The target was a GntR family transcriptional regulator: MNQASRPQSVDTAPATGRASDAIVSQIQQRILSGELAHNSPLPSERDLMEQFSASRTVIREAVAALASRGFLEAKPRYRPIVRKPGYDTALNSVGSIVELMLRQEDGVRSLFQARVFVERGLVRDAATSATREDIAALKDALAANERAIPESDAFFATDVAFHGVLYRIPQNPLFPTLHAAYASWLAPHWCQMLRSPERNQVNFASHQAIYTAILERDPDAAEEALVTHLDTAWNHVRETFGLD

The starting nanobody, numbered sequentially along its chain, was: EVQLVESGGGLVQPGGSLRLSCAASGFTFSDAWMSWVRQAPGKGLEWIGRIFQSGVTDYNPSLKSLVTISRDNSKNTLYLQMNSLRAEDTATYYCARFNFSNVAYYYDVGGMDYWGQGTTVTVSS

All structures and effects on binding described here were computed rather than measured.

In the computational screen, mutating the binder's alanine 104 to lysine was predicted to weaken binding. This CDR3 alanine rested against Ala180 on a target helix. The variant could not be placed reliably, but a long, charged side chain probably suited that small nonpolar contact poorly.

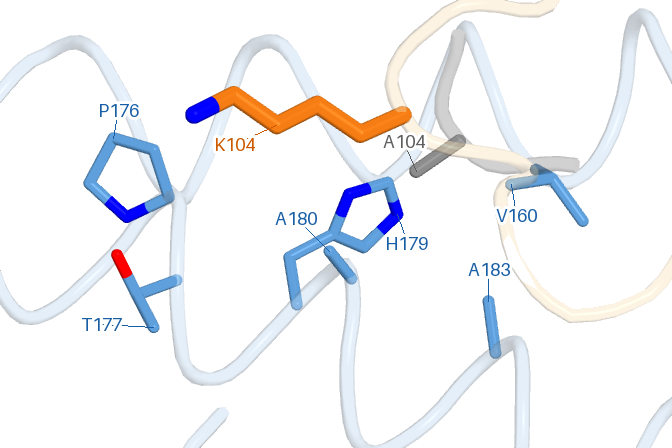
Alanine 104 (gray) to lysine (orange), overlaid on the earlier pose, with target residues including Val160, His179 and Ala180 in blue. Each close-up shows one of several predicted models, with close polar atoms joined by dashes; the text goes by what most predictions agree on, which may be fewer bonds.

The glycine 110 to tyrosine mutant was expected to bind about as well as the current lead, still the starting design, and was not kept. This CDR3 position traded a backbone hydrogen bond to target Asn39 for packing against target His38, Tyr87 and Leu91. With contacts also shifting elsewhere, gains and losses may have cancelled.

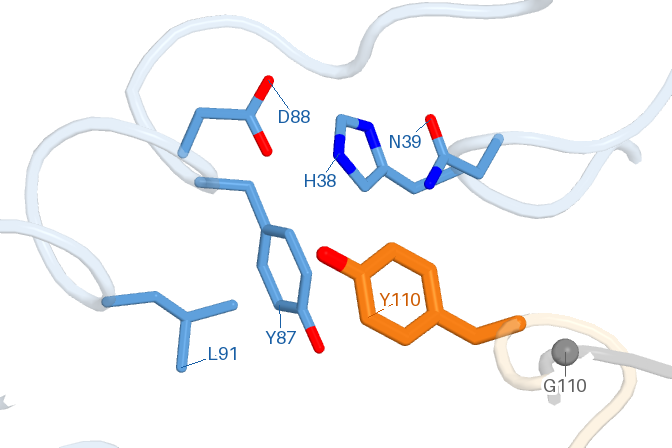
Glycine 110 to tyrosine, with target His38, Asn39, Tyr87 and Leu91.

Introduced into CDR3, valine 103 to methionine lowered the predicted affinity. The valine nestled among target Phe156, Ala157, Val160 and Ala183, a hydrophobic helical patch. Methionine is also nonpolar but gave no dependable pose, suggesting that a compact shape mattered.

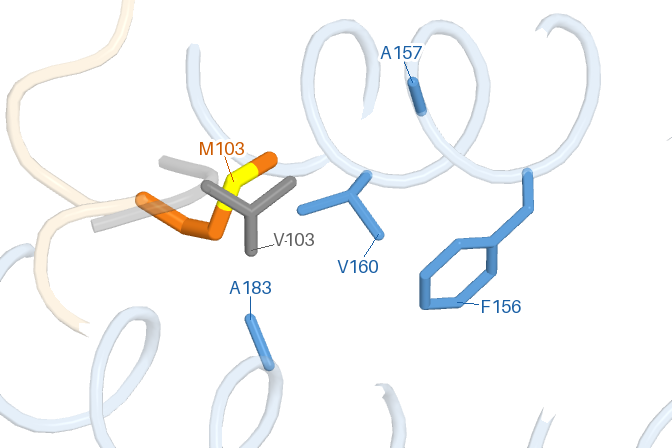
Valine 103 to methionine, with target Phe156, Ala157, Val160 and Ala183.

With the mutation of tryptophan 33 to arginine in CDR1, the modelled complex weakened greatly. The indole had lain against target Asp153 and Ala157. Although arginine might have paired with the aspartate, no convincing pose emerged, so the broad ring was probably worth more than a complementary charge.

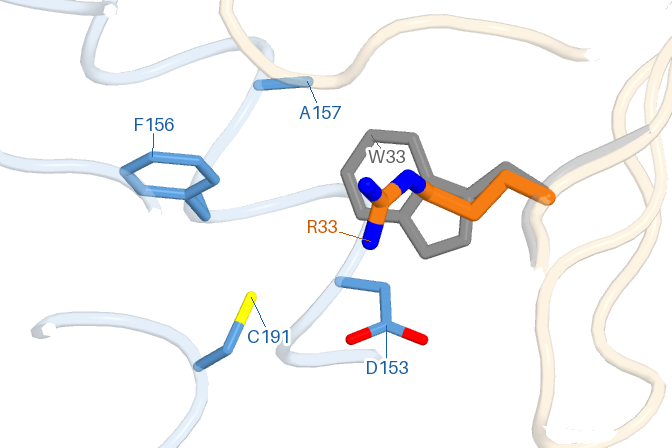
Tryptophan 33 to arginine, overlaid on the earlier pose, with target Asp153, Phe156 and Ala157.

The glycine 110 to threonine variant looked, in the model, neither better nor worse than the current lead and was set aside. Threonine kept the backbone hydrogen bond to target Asn39 and added packing against target His38, while binder Asp113 lost its bond to target Lys75. There seemed to be room for a side chain, but little reward.

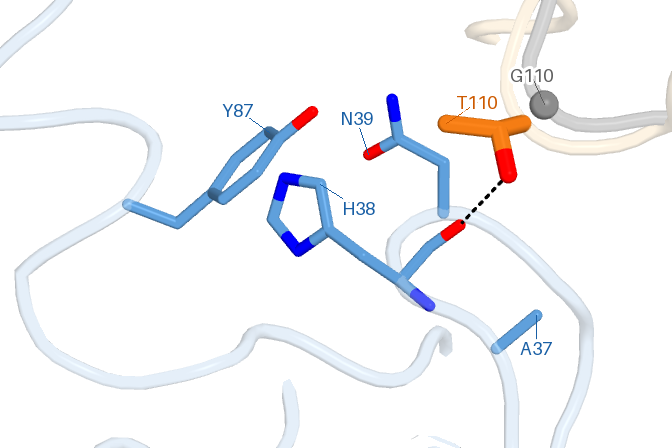
Glycine 110 to threonine, with target His38, Asn39 and Tyr87.

Changing the binder's alanine 104 to tyrosine was predicted to weaken binding. Where alanine had fitted against target Ala180, the tyrosine variant found no reliable placement. As lysine had behaved similarly, size was a likelier problem than charge alone.

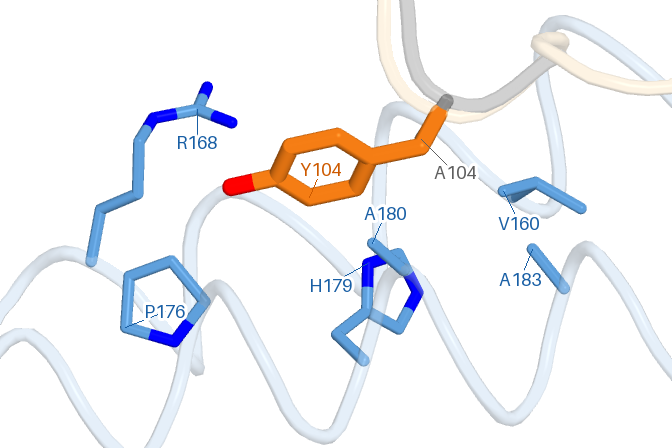
Alanine 104 to tyrosine, with target Arg168, His179 and Ala180.

The valine 56 to isoleucine mutant was expected to bind far more tightly, and it became the current lead. This CDR2 valine had touched Glu151 in a target loop, whereas isoleucine lay against Arg147 on the adjoining helix. The extra carbon may have reached the arginine's aliphatic stem and helped seat CDR2, though that hardly explained so large a gain.

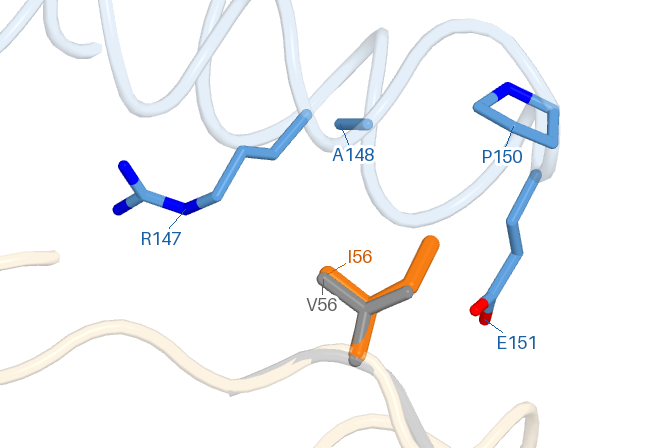
Valine 56 to isoleucine, with the earlier binder overlaid on the new pose, beside target Arg147 and Glu151.

Introduced into this new lead, valine 103 to tryptophan sharply reduced the computed affinity. Valine had packed against target Phe156, Ala157 and Val160, and the variant had no trustworthy pose. Together with the methionine result, this suggested a site too snug for larger hydrophobic groups.

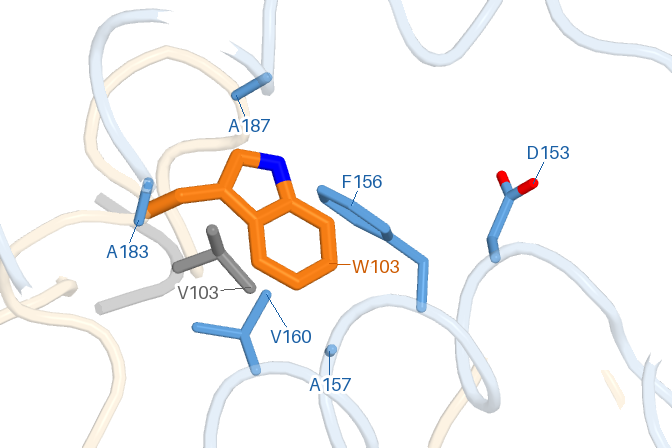
Valine 103 to tryptophan, overlaid on the earlier pose, with target Phe156, Ala157 and Val160.

On mutation of the binder's glycine 110 to asparagine, the predicted complex became much weaker. Contact with target His38 replaced the backbone hydrogen bond to target Asn39, and binder Asp113 and Tyr114 let go of target Lys75 and Tyr78, despite gains elsewhere. Tyrosine had been tolerated here in the earlier background, so neither bulk nor the lost hydrogen bonds clearly explained the drop.

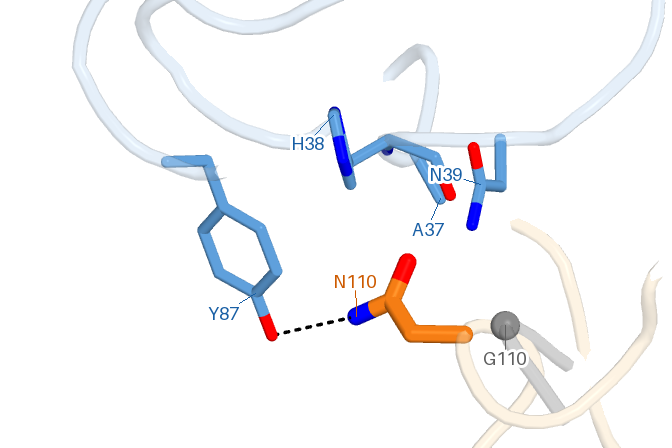
Glycine 110 to asparagine, with target His38, Asn39 and Tyr87.

The tyrosine 105 to glutamate variant was modelled as a worse binder than the current lead. This CDR3 ring only grazed target Tyr87, Leu91 and Ala180, and glutamate merely brushed target Asn39. A carboxylate probably suited that largely nonpolar surface poorly, and binder Ser54 also lost a hydrogen bond to target Glu151.

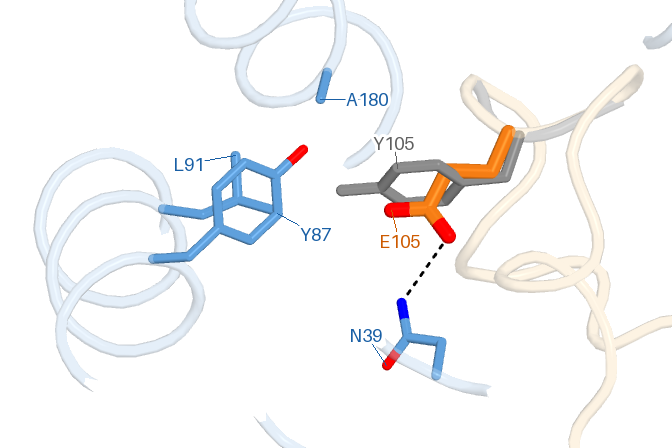
Tyrosine 105 to glutamate, with target Asn39, Tyr87, Leu91 and Ala180.

In the screen, phenylalanine 52 to tyrosine in CDR2 was predicted to weaken binding. Both rings sat against target Ala154, but in the variant binder Ser54 no longer packed against target Glu151. The added hydroxyl may have nudged the loop or been costly to bury.

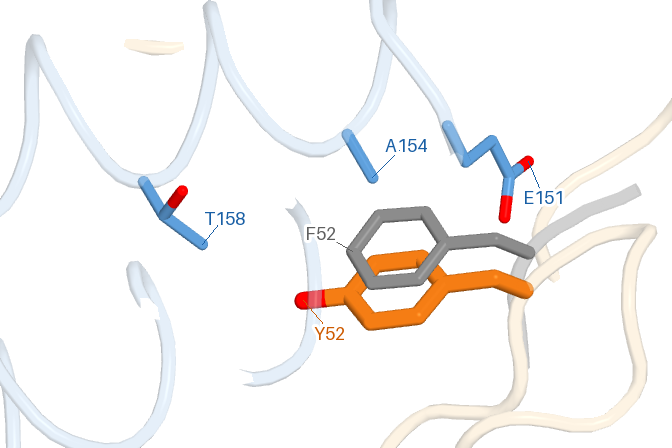
Phenylalanine 52 to tyrosine, with target Glu151, Ala154 and Thr158.

The aspartate 113 to glycine mutant was expected to bind far less tightly than the current lead. This CDR3 aspartate made a backbone hydrogen bond to target Lys75, whereas glycine held no lasting contact, and binder Tyr114 came away from target Tyr78. Other variants had shed the Lys75 bond without a predicted penalty, so a loosened CDR3 base seemed the likelier cause.

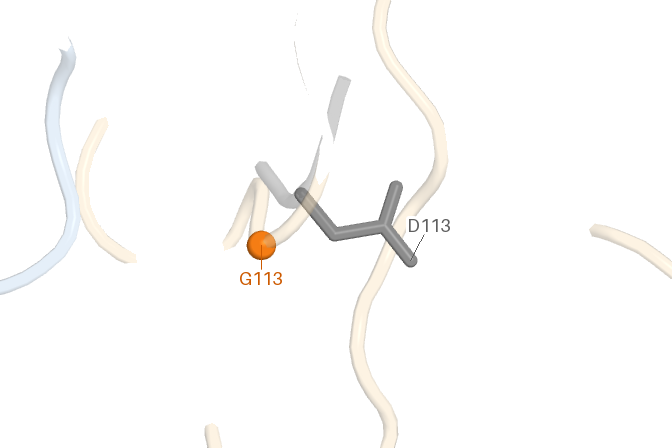
Aspartate 113 to glycine, with no target residue near enough to draw.

Placed in CDR1, tryptophan 33 to lysine severely compromised the predicted affinity. In the current lead the indole spanned target Asp153, Ala154 and Ala157, but lysine reached only the aspartate. As with arginine, a flexible cation apparently could not replace a flat ring covering the alanines.

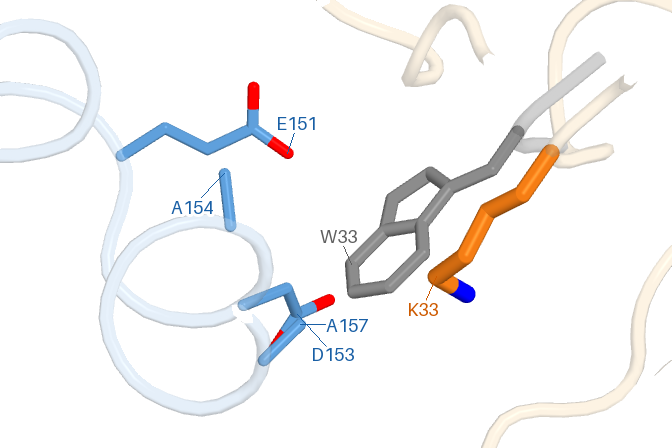
Tryptophan 33 to lysine, with target Asp153, Ala154 and Ala157.

Owing to the mutation of phenylalanine 100 to lysine, the modelled complex strengthened, and this variant, retaining Ile56, became the current lead. The CDR3 phenylalanine had leaned on target Phe156, yet lysine found no stable partner. Binder Trp115 gained a hydrogen bond to the backbone of target Asn39, while binder Asp113 lost its bond to target Lys75. The same exchange had accompanied threonine at binder position 110 without benefit, so the contacts left this gain unexplained.

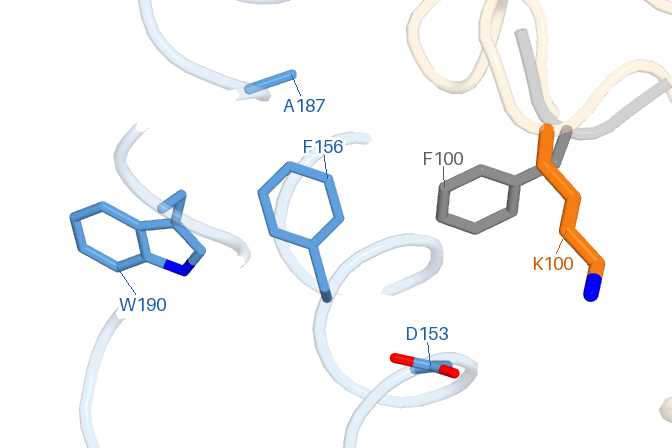
Phenylalanine 100 to lysine, with target Asp153, Phe156, Ala187 and Trp190.

Mutating serine 54 to alanine in CDR2 was predicted to leave binding about unchanged, so serine stayed. Alanine gave up the hydroxyl's hydrogen bond to target Glu151 but kept the backbone bond and packing, suggesting that the hydroxyl was dispensable. Nearby, binder Gln53 gained a backbone bond to that glutamate as binder Thr57 lost its own to target Arg147.

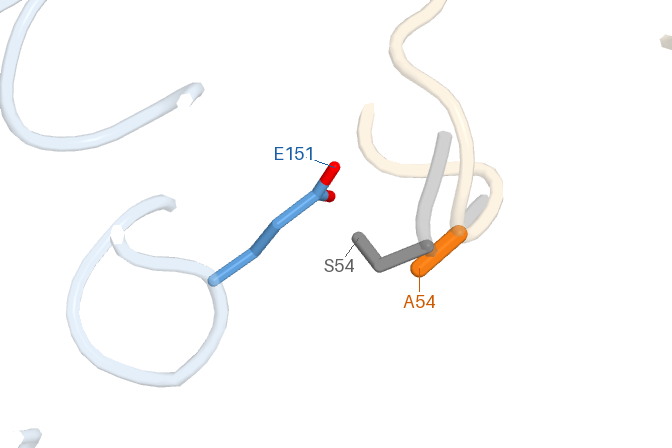
Serine 54 to alanine, with target Glu151.

The tyrosine 59 to phenylalanine mutant was expected to bind much as the current lead did and was not carried forward. This CDR2 tyrosine only skimmed target Arg147, and phenylalanine made no persistent contact, consistent with a peripheral hydroxyl that contributed little.

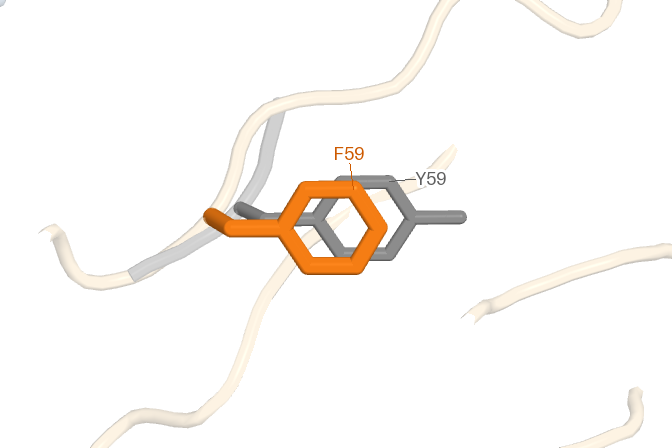
Tyrosine 59 to phenylalanine, with no target residue close enough to show.

Introduced into the binder, phenylalanine 52 to isoleucine greatly lowered the computed affinity. Its packing moved from target Ala154 to Glu151, and binder Trp115 lost its hold on target Asn39 and Ser40. Binder Trp33 picked up the vacated alanine, evidently without compensating. Given the tyrosine result, the site seemed to prefer a flat, wholly nonpolar ring.

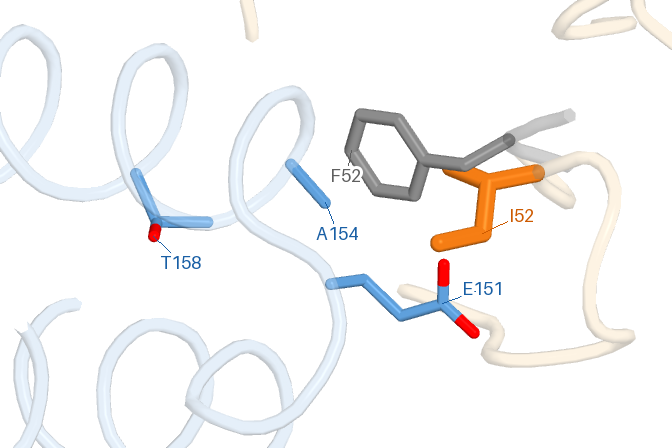
Phenylalanine 52 to isoleucine, with target Glu151, Ala154 and Thr158.

The best design combined valine 56 to isoleucine with phenylalanine 100 to lysine. It was predicted to bind far better than the starting nanobody, with moderate confidence in the modelled interface.

Its sequence was: EVQLVESGGGLVQPGGSLRLSCAASGFTFSDAWMSWVRQAPGKGLEWIGRIFQSGITDYNPSLKSLVTISRDNSKNTLYLQMNSLRAEDTATYYCARFNKSNVAYYYDVGGMDYWGQGTTVTVSS

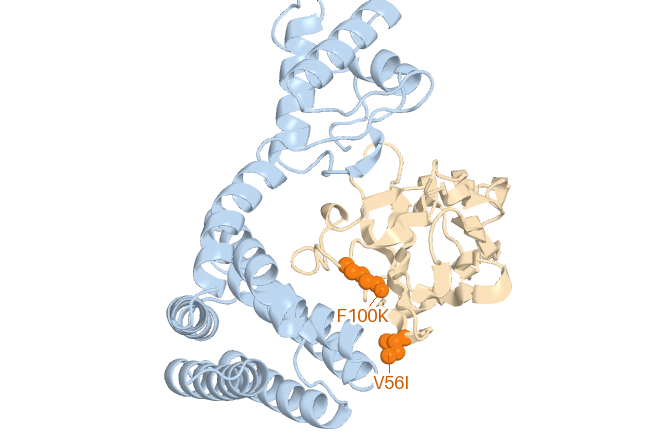
The final complex, with the target in pale blue, the binder in pale orange and its Ile56 and Lys100 side chains as orange spheres.

Overall, the predictions favored close nonpolar packing along the target helix running from Asp153 to Ala161. On the binder, that meant a broad indole at Trp33, a plain aromatic ring at Phe52 and a compact branched side chain at Val103, with the unvaried Tyr106 and Tyr107 extending the cover. Against target Ala180, the binder did best with a small Ala104 and an aromatic Tyr105. Around this core, binder Ser54 hydrogen-bonded to target Glu151, binder Thr57 and Asp58 held target Arg147 by a backbone bond and a salt bridge, and framework Trp115 met target Asn39 to Pro41.

The predictions also preferred isoleucine at binder position 56 and lysine at 100, although neither figured among the final design's main contacts. They tolerated loss of the hydroxyls at 54 and 59, and no tested replacement improved on glycine at 110. They argued against added bulk at 103 or 104, cations at 33, tyrosine or isoleucine at 52, glutamate at 105, asparagine at 110 and glycine at 113.